# Editing a minibinder against a DUF559 domain-containing protein

The target is a DUF559 domain-containing protein from Modestobacter.

Target sequence: MLDPRAQSRPESLTRYWLGTSDLPAPELQLPVTDRRGRVVAHGDLGYSRWKVLLEYEGRQHAEAGQFDRDIDRYSLMAAGGWLVLRFARRHLTGPWTVVNRTRGALLSQGWRPGQG

Starting binder sequence: GELSEEEREELLLEKEELEEELEELIKIFFRWMRKVGRLYSRLIEAKDEEKPDEKVIAKLEREIEETKKILNKIDDAFKAVFERLEEIEEELQ

Predicted structure:
């Protein structure tokens, strides 16, 4: 079992908290598909069955060039029915915020407790 | 400054105490997480009935909110312990 004290990267902490929760295990490097099933992007962490994507928002995303690229990407994901959760580091150093918000997103996207 | 042997020993003792606290917080977190999971299952089942009972739903929603408050307190405690452990690790380098 991974030790949270050994996890220093935001993505690794997120995977640890979700992987030790009662939610489904998250997928890595998942295809983001449009409504016809075509891959239009890839996400780092999430749930393709329920179209939930989790992203860590670093300081670099506030820069103008990154902001413009993100607008197009998020619009494509939203048009495909994807719900994107964005987390800052402060949300990932404790176990509850990421699990609670991910549960809410999964429930809103049709996940039911016990589905795996 | 540079740590004396006495200061290093004190940090190592604090680290051990915090690691024990972290292990206990993890156990408590999983216990309360399982409880909130069961409450969500009951809530979804109650909402899926042909004629849902709003009093049962409201009661389950209140229990979930109370359980979330406890989980938030556990989260705050975990963050504090985790942050102090990171500080100690940096000082011991």
């Amino acid at each position: 079992m991974l030790d949270p004290r050994a996890q220093s990267r935001p993505e690794s902490l997120t995977r640890y908290w979700l992987g030790t929760s009662d939610l489904p295990a998250p997928e890595l490097q998942l295809p983001v598909t449009d409504r016809r099933g075509r891959v239009v992007a890839h996400g780092d962490l999430g749930y393709s069955r329920w179209k939930v994507l989790l992203e860590y928002e670093g300081r670099q995303h506030a820069e103008a060039g990154q902001f413009d690229r993100d607008i197009d990407r998020y619009s494509l994901m939203a048009a495909g029915g994807w719900l994107v959760l964005r987390f800052a580091r402060r949300h990932l150093t404790g176990p509850w915020t990421v699990v609670n918000r991910t549960r809410g997103a999964l429930l809103s996207q049709g996940w039911r407790p016990g589905q795996g | 400054g540079e740590l004396s042997e006495e200061e290093r020993e004190e940090l190592l003792l604090e680290k051990e105490e915090l690691e024990e606290e972290l292990e206990e917080l993890i156990k408590i977190f999983f216990r309360w997480m399982r409880k909130v999971g069961r409450l969500y299952s009951r809530l979804i089942e109650a909402k899926d009935e042909e004629k849902p009972d709003e009093k049962v739903i409201a009661k389950l929603e209140r229990e979930i909110e109370e359980t979330k408050k406890i989980l938030n307190k556990i989260d705050d405690a975990f963050k504090a312990v985790f942050e102090r452990l990171e500080e100690i690790e940096e000082e011991l380098q």

All structures and outcomes here are computed predictions, not experimental measurements.

## Step 1: F29Y

Once F29Y is introduced, the binder is predicted to bind far more weakly than the starting design, our first reference. Phe29, in the binder's first helix, rests against the target's Pro95 and Trp96. With tyrosine there, the complex cannot be modelled reliably. The only addition is a hydroxyl, which suggests that this nonpolar patch lacks room or a partner for it. The edit is dropped.

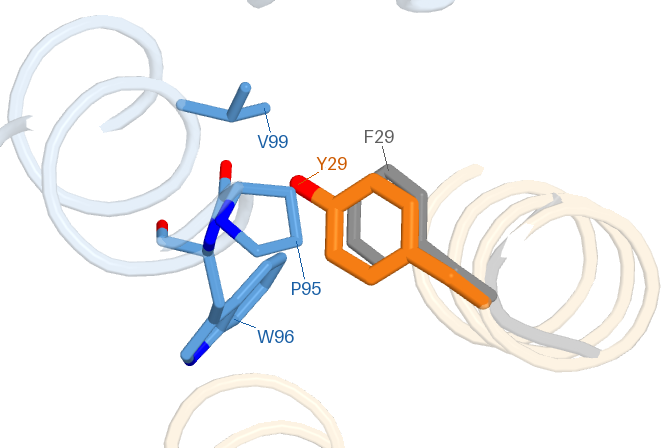
F29Y laid onto the reference pose, with the old side chain gray, the new one orange and the target's Pro95, Trp96 and Val99 blue. Only one of the repeated predictions is pictured each time, with dashes for its possible hydrogen bonds; the text counts only contacts that most of the models share.

## Step 2: E19K and D48S

In this binder, E19K with D48S sharply reduces predicted binding. Both sit in the first helix, where Glu19 forms a salt bridge with the target's Arg5 and Asp48 has no steady partner. The variant's placement is uncertain. Lysine could repel Arg5, but the two edits are not tested separately. Neither is kept.

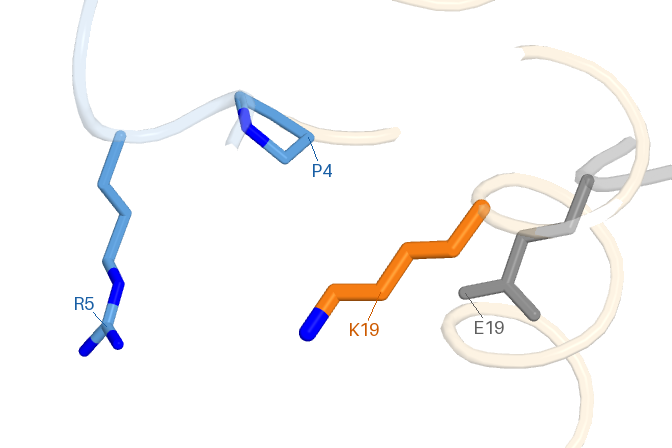
E19K beside the target's Pro4 and Arg5.

## Step 3: D75E

As a result of D75E, much of the predicted affinity is lost. Asp75, in the binder's second helix, lies against the target's Gly94 and Trp96 and hydrogen-bonds to the Trp96 backbone. Glutamate yields no dependable pose. It keeps the charge but is a carbon longer, so it probably overshoots the backbone site. The reference keeps Asp75.

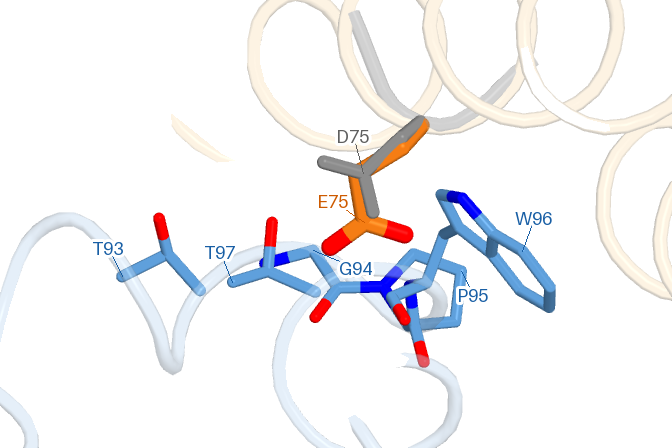
D75E laid onto the reference pose, near the target's Gly94, Pro95, Trp96 and Thr97.

## Step 4: F29E and Y40F

With F29E and Y40F, the design becomes a far weaker binder in the prediction. No trustworthy complex emerges. Glu29 would bring a charge to the target's Pro95 and Trp96, while Phe40 removes the hydroxyl from a first-helix ring that leans on the target's Arg103. Step 1 makes position 29 the likelier cause, though Y40F may contribute. Both are discarded.

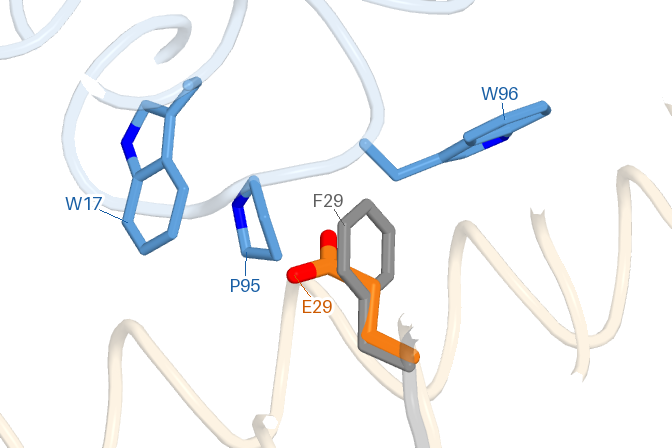
F29E laid onto the reference pose, among the target's Trp17, Pro95 and Trp96.

## Step 5: F30Y and S41N

Together, F30Y and S41N greatly reduce modelled binding. In the first helix, Tyr30 keeps the phenylalanine's contact with the target's Thr20 and adds Ser21, while Asn41 touches the target's Pro113 as serine did. The binder's Phe82 also reaches the target's Trp17. These contacts do not explain the loss, and the reference stands.

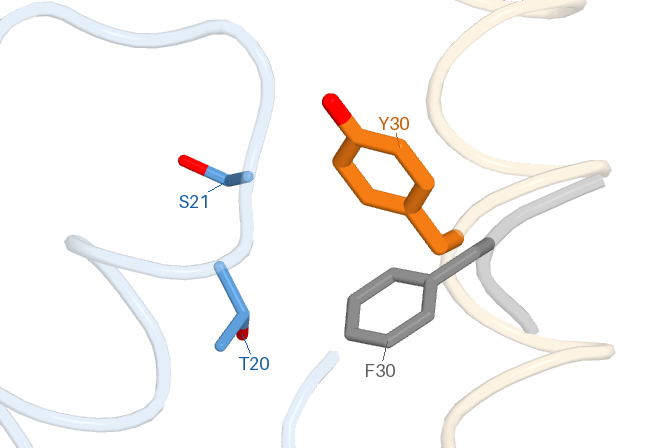
F30Y beside the target's Thr20 and Ser21.

## Step 6: K79D

As a result of K79D, predicted affinity falls steeply. Lys79, in the second helix, only grazes the target's Arg90, Thr93 and Gly94, yet the aspartate variant finds no convincing placement. Such light contacts offer little explanation, although a new negative charge one turn from the binder's Asp75 might disturb that site. Lys79 stays.

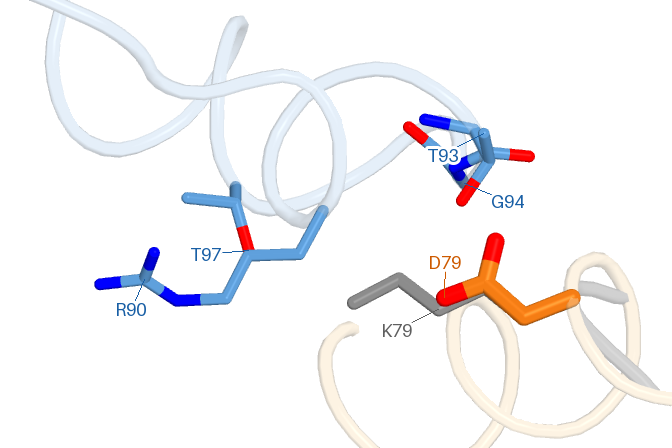
K79D laid onto the reference pose, near the target's Arg90, Thr93, Gly94 and Thr97.

## Step 7: D75Q

Once D75Q is introduced, the binder is expected to bind much more weakly. As in step 3, the aspartate bonded to the backbone of the target's Trp96 is replaced, and the pose becomes uncertain. Glutamate is charged and glutamine neutral, but both are longer than aspartate, which points to reach as the shared problem. The edit is set aside.

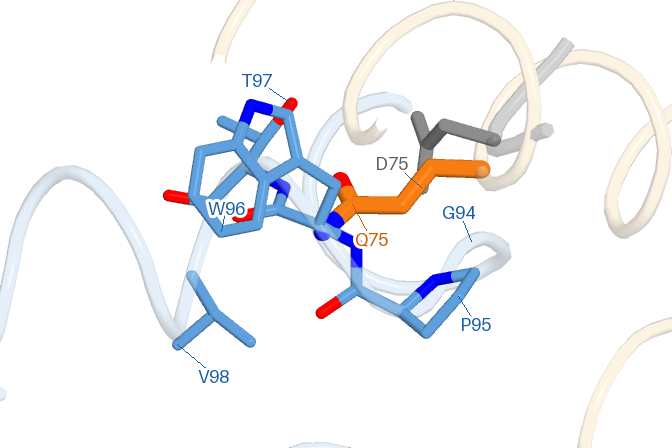
D75Q laid onto the reference pose, along the target's Gly94 to Val98.

## Step 8: E19M and F29H

In this binder, E19M with F29H strongly reduces computed binding. Met19 still touches the target's Arg5 but cannot form the salt bridge. His29 keeps the target's Pro95 and loses Trp96. The binder's Asp75 gains a hydrogen bond to the backbone of the target's Thr97, evidently too little to compensate. Either edit could be responsible, and neither is kept.

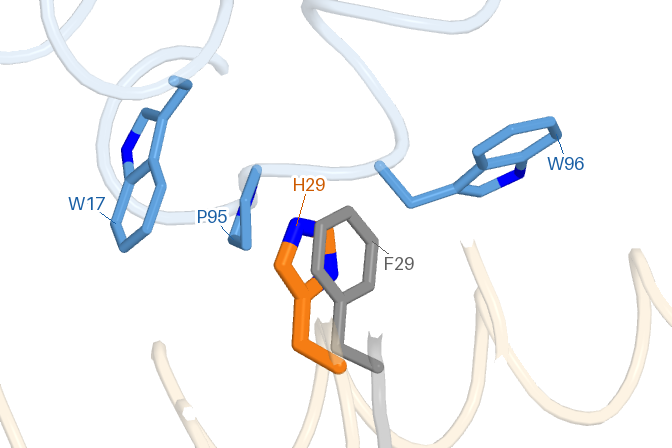
F29H among the target's Trp17, Pro95 and Trp96.

## Step 9: Y40K and L71S

As a result of Y40K and L71S, a large share of the predicted affinity is lost. In the reference, Tyr40 meets the target's Arg103, and Leu71, in the second helix, meets the target's Trp96. The variant has no reliable pose. Replacing a ring with a positive charge beside an arginine is a plausible cause, but its effect cannot be separated from that of L71S. The reference is unchanged.

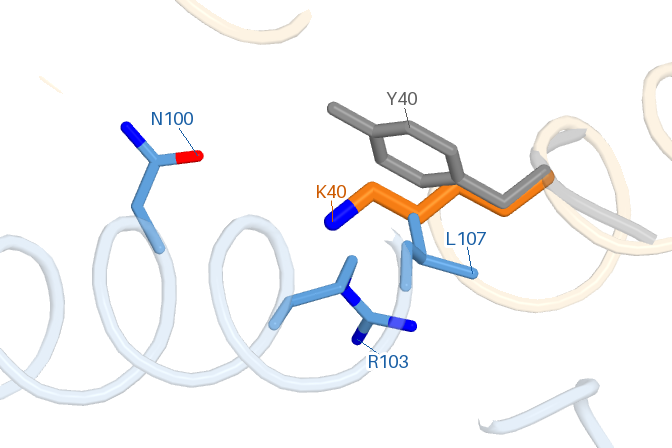
Y40K laid onto the reference pose, near the target's Asn100, Arg103 and Leu107.

## Step 10: I26T and I44R

With I26T and I44R, the design becomes a much weaker binder in the model. These first-helix isoleucines cover nonpolar target residues: Ile26 lies on Pro4, and Ile44 on Leu107 and Pro113. The variant cannot be placed with confidence. Both replacements are more polar, so lost hydrophobic contact at either site could account for this. Both isoleucines remain.

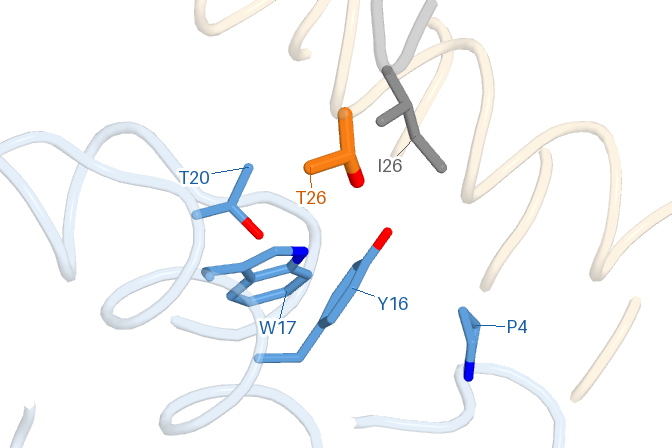
I26T near the target's Pro4, Tyr16, Trp17 and Thr20.

## Step 11: F30M and Y40W

In this binder, F30M with Y40W boosts predicted binding. Met30 retains the contact with the target's Thr20. Where Tyr40 met only the target's Arg103, Trp40 also reaches Asp22 and Trp96. The binder's Asp75 gains a hydrogen bond to the target's Thr97 backbone, while the binder's Val36 leaves Trp96. A broad indole suits the flat face of an arginine and may explain the gain, though Met30 could share the credit. This variant becomes the reference.

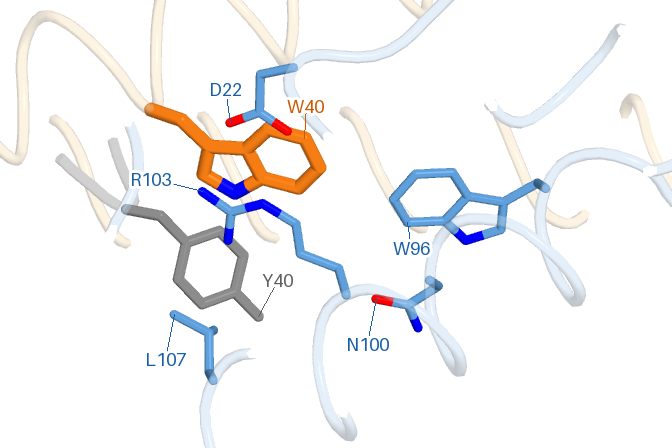
Y40W among the target's Asp22, Trp96, Asn100, Arg103 and Leu107.

## Step 12: K68D

As a result of K68D, predicted affinity is gained. Lys68, in the second helix, simply rests against the target's Trp96, whereas Asp68 also hydrogen-bonds to it. Other binder residues adjust: Val36 returns to Trp96, Trp40 trades Trp96 for the target's Leu107, and Asp48 forms a salt bridge with the target's Arg112. Replacing a long, positive side chain with a short one may let the helices settle better on this arginine-bearing face. K68D joins the reference.

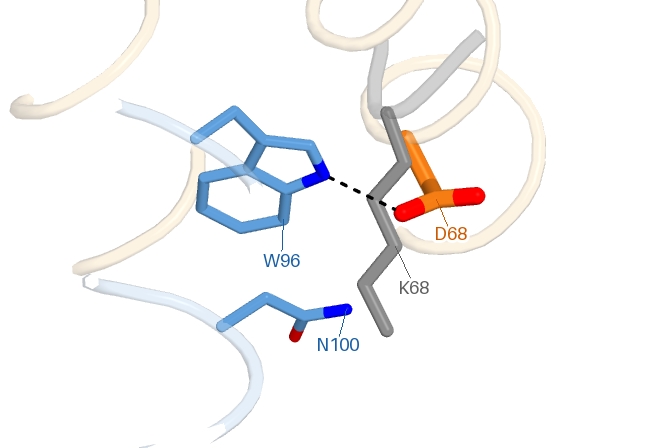
K68D beside the target's Trp96 and Asn100.

## Step 13: D48E and D68S

Once D48E and D68S are introduced, the binder is predicted to be neither tighter nor weaker to any clear degree. Glu48 preserves the salt bridge to the target's Arg112. Ser68 still touches the target's Trp96 but loses the hydrogen bond. Unless the edits offset each other, that bond is dispensable, and removing the lysine may be what matters in step 12. The reference keeps both aspartates.

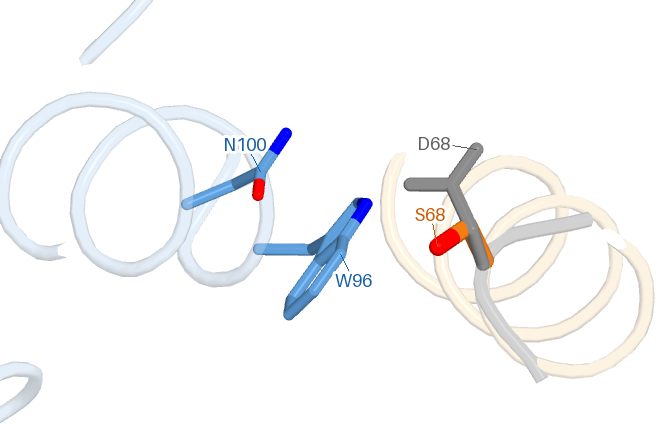
D68S beside the target's Trp96 and Asn100.

## Step 14: I44E

In this binder, I44E reduces modelled binding. Glu44 gives up the isoleucine's contact with the target's Pro113 for a salt bridge with Arg112, and the binder's Glu23 pairs with the target's Arg5. Exposed salt bridges compete with water and often add little, so they apparently fail to repay the lost nonpolar contact. Ile44 is retained.

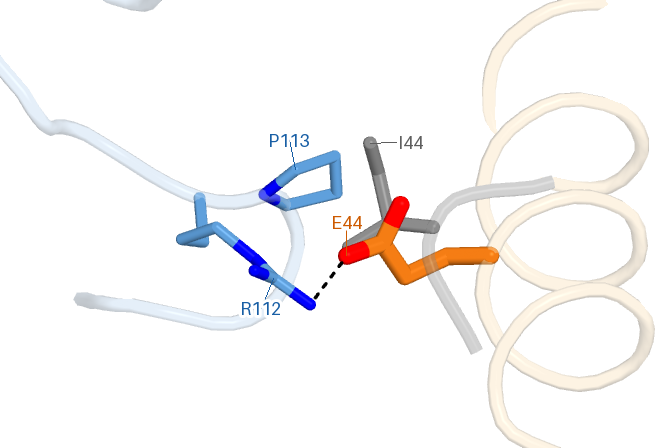
I44E beside the target's Arg112 and Pro113.

## Step 15: L85N

As a result of L85N, predicted affinity is essentially neither gained nor lost. Leu85, late in the second helix, only brushes the target's Arg5, and Asn85 has no lasting contact. This edge position seems to contribute little, and the reference keeps its leucine.

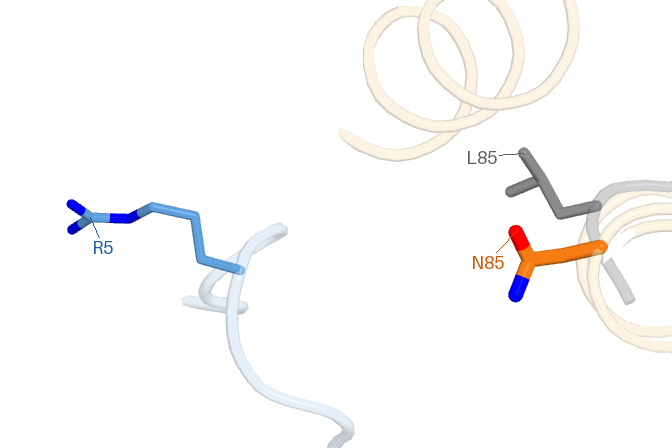
L85N near the target's Arg5.

## Step 16: M33T

Once M33T is introduced, the design becomes a tighter binder in the prediction. Met33, in the first helix, touches the target's Ser21, Trp96 and Val99. Thr33 keeps only Ser21, and the binder's Phe29 takes over Val99. The methionine may have crowded this spot, with the shorter threonine letting the neighbouring ring fit better. M33T is carried forward.

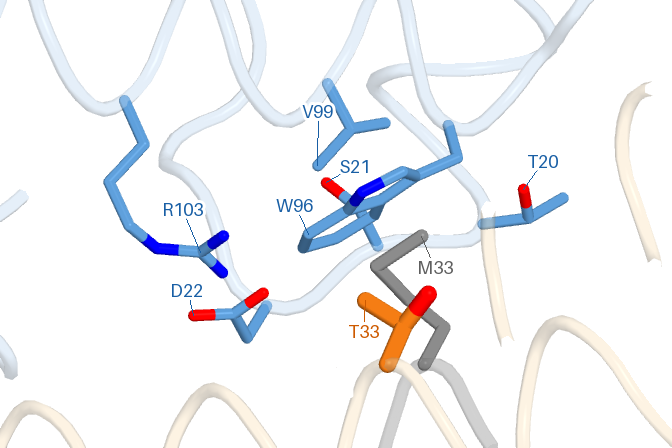
M33T among the target's Ser21, Asp22, Trp96, Val99 and Arg103.

## Step 17: I26L and E89L

In this binder, I26L with E89L reduces expected binding. Position 26 shifts from the target's Pro4 to Tyr16 and Trp17. Near the end of the second helix, Leu89 loses the glutamate's salt bridge to the target's Arg5. The binder's Ile44, Asp75 and Phe78 gain contacts with the target's Leu107, Pro95 and Gly94, respectively, but its Phe29 slips off Trp96. Either the repacking or the lost charge pair could be the cause. Neither edit is adopted.

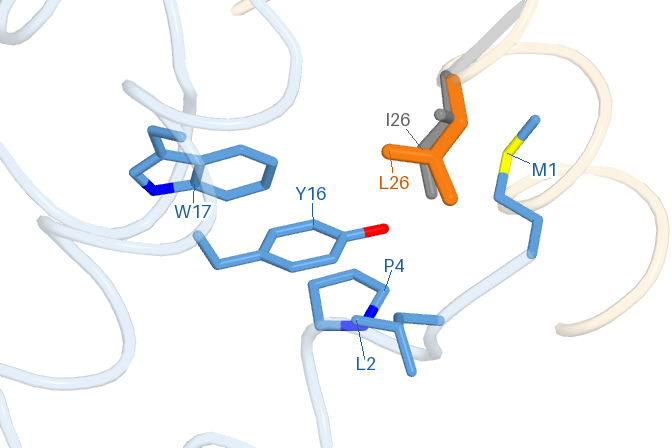
I26L near the target's Pro4, Tyr16 and Trp17.

## Step 18: M30K and L71G

As a result of M30K and L71G, predicted affinity is gained. Lys30 touches the target's Thr20 as methionine did, while Gly71 all but gives up the leucine's contact with the target's Trp96. The binder's Trp32 now meets Trp96, and its Thr33 hydrogen-bonds to the target's Asp22 and, through its own backbone, to Arg103. Removing the leucine may make room for this arrangement, and the lysine may suit the nearby Asp22, but neither effect is isolated. Both edits enter the reference.

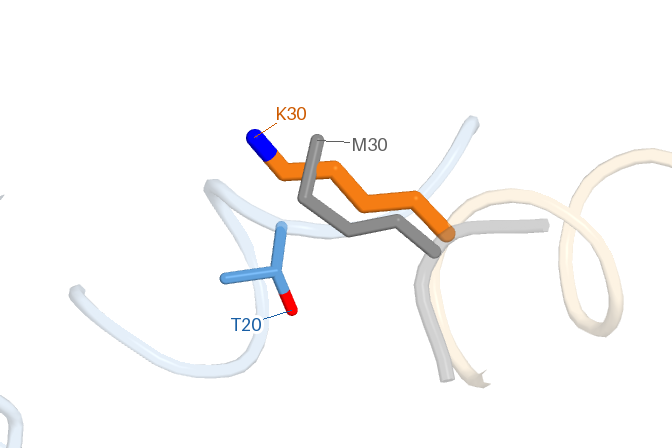
M30K beside the target's Thr20.

## The resulting design

The step 18 variant is the best overall. It carries F30K, M33T, Y40W, K68D and L71G, has a confidently modelled interface, and is predicted to bind far better than the starting design.

Final binder sequence: GELSEEEREELLLEKEELEEELEELIKIFKRWTRKVGRLWSRLIEAKDEEKPDEKVIAKLEREIEETDKIGNKIDDAFKAVFERLEEIEEELQ

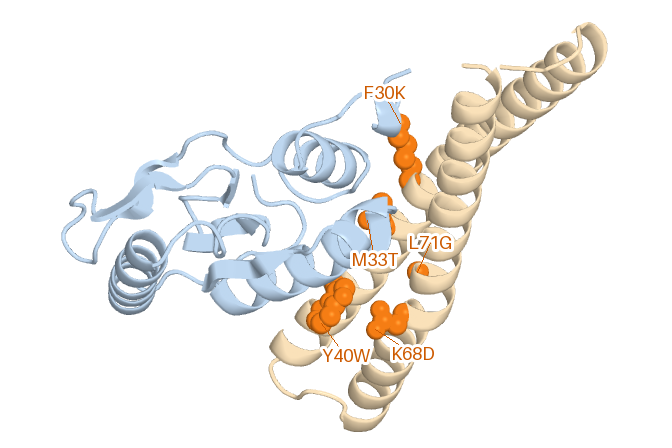
The final complex, with the target pale blue, the binder pale orange and the side chains that differ from the start as orange spheres.

## What the target wants from a binder

The predictions favor a binder built around the target's Pro95 and Trp96. On the binder, they favor phenylalanine at 29, which covers both residues and Val99, supported by Trp32 and Val36 against Trp96. They favor a short aspartate at 75, hydrogen-bonded to the backbone of the target's Trp96 and Thr97. Nearby, smaller side chains fare well: threonine at 33, aspartate or possibly serine at 68, and glycine at 71, at least alongside Lys30.

Further out, the preferred design sets Trp40 against the target's Arg103 and Leu107, Ile44 against Pro113, and Phe78 and Phe82 against Trp17, although these two phenylalanines are never varied. A flexible methionine or lysine at 30 suits the target's Thr20. Acidic residues at binder positions 19 and 48 pair with the target's Arg5 and Arg112.

The predictions argue against polar replacements for the binder's Phe29, longer side chains at 75, a charge at 44 and aspartate at 79. On the weaker evidence of paired edits, they also discourage replacing Ile26 or removing the acids that face the target's Arg5.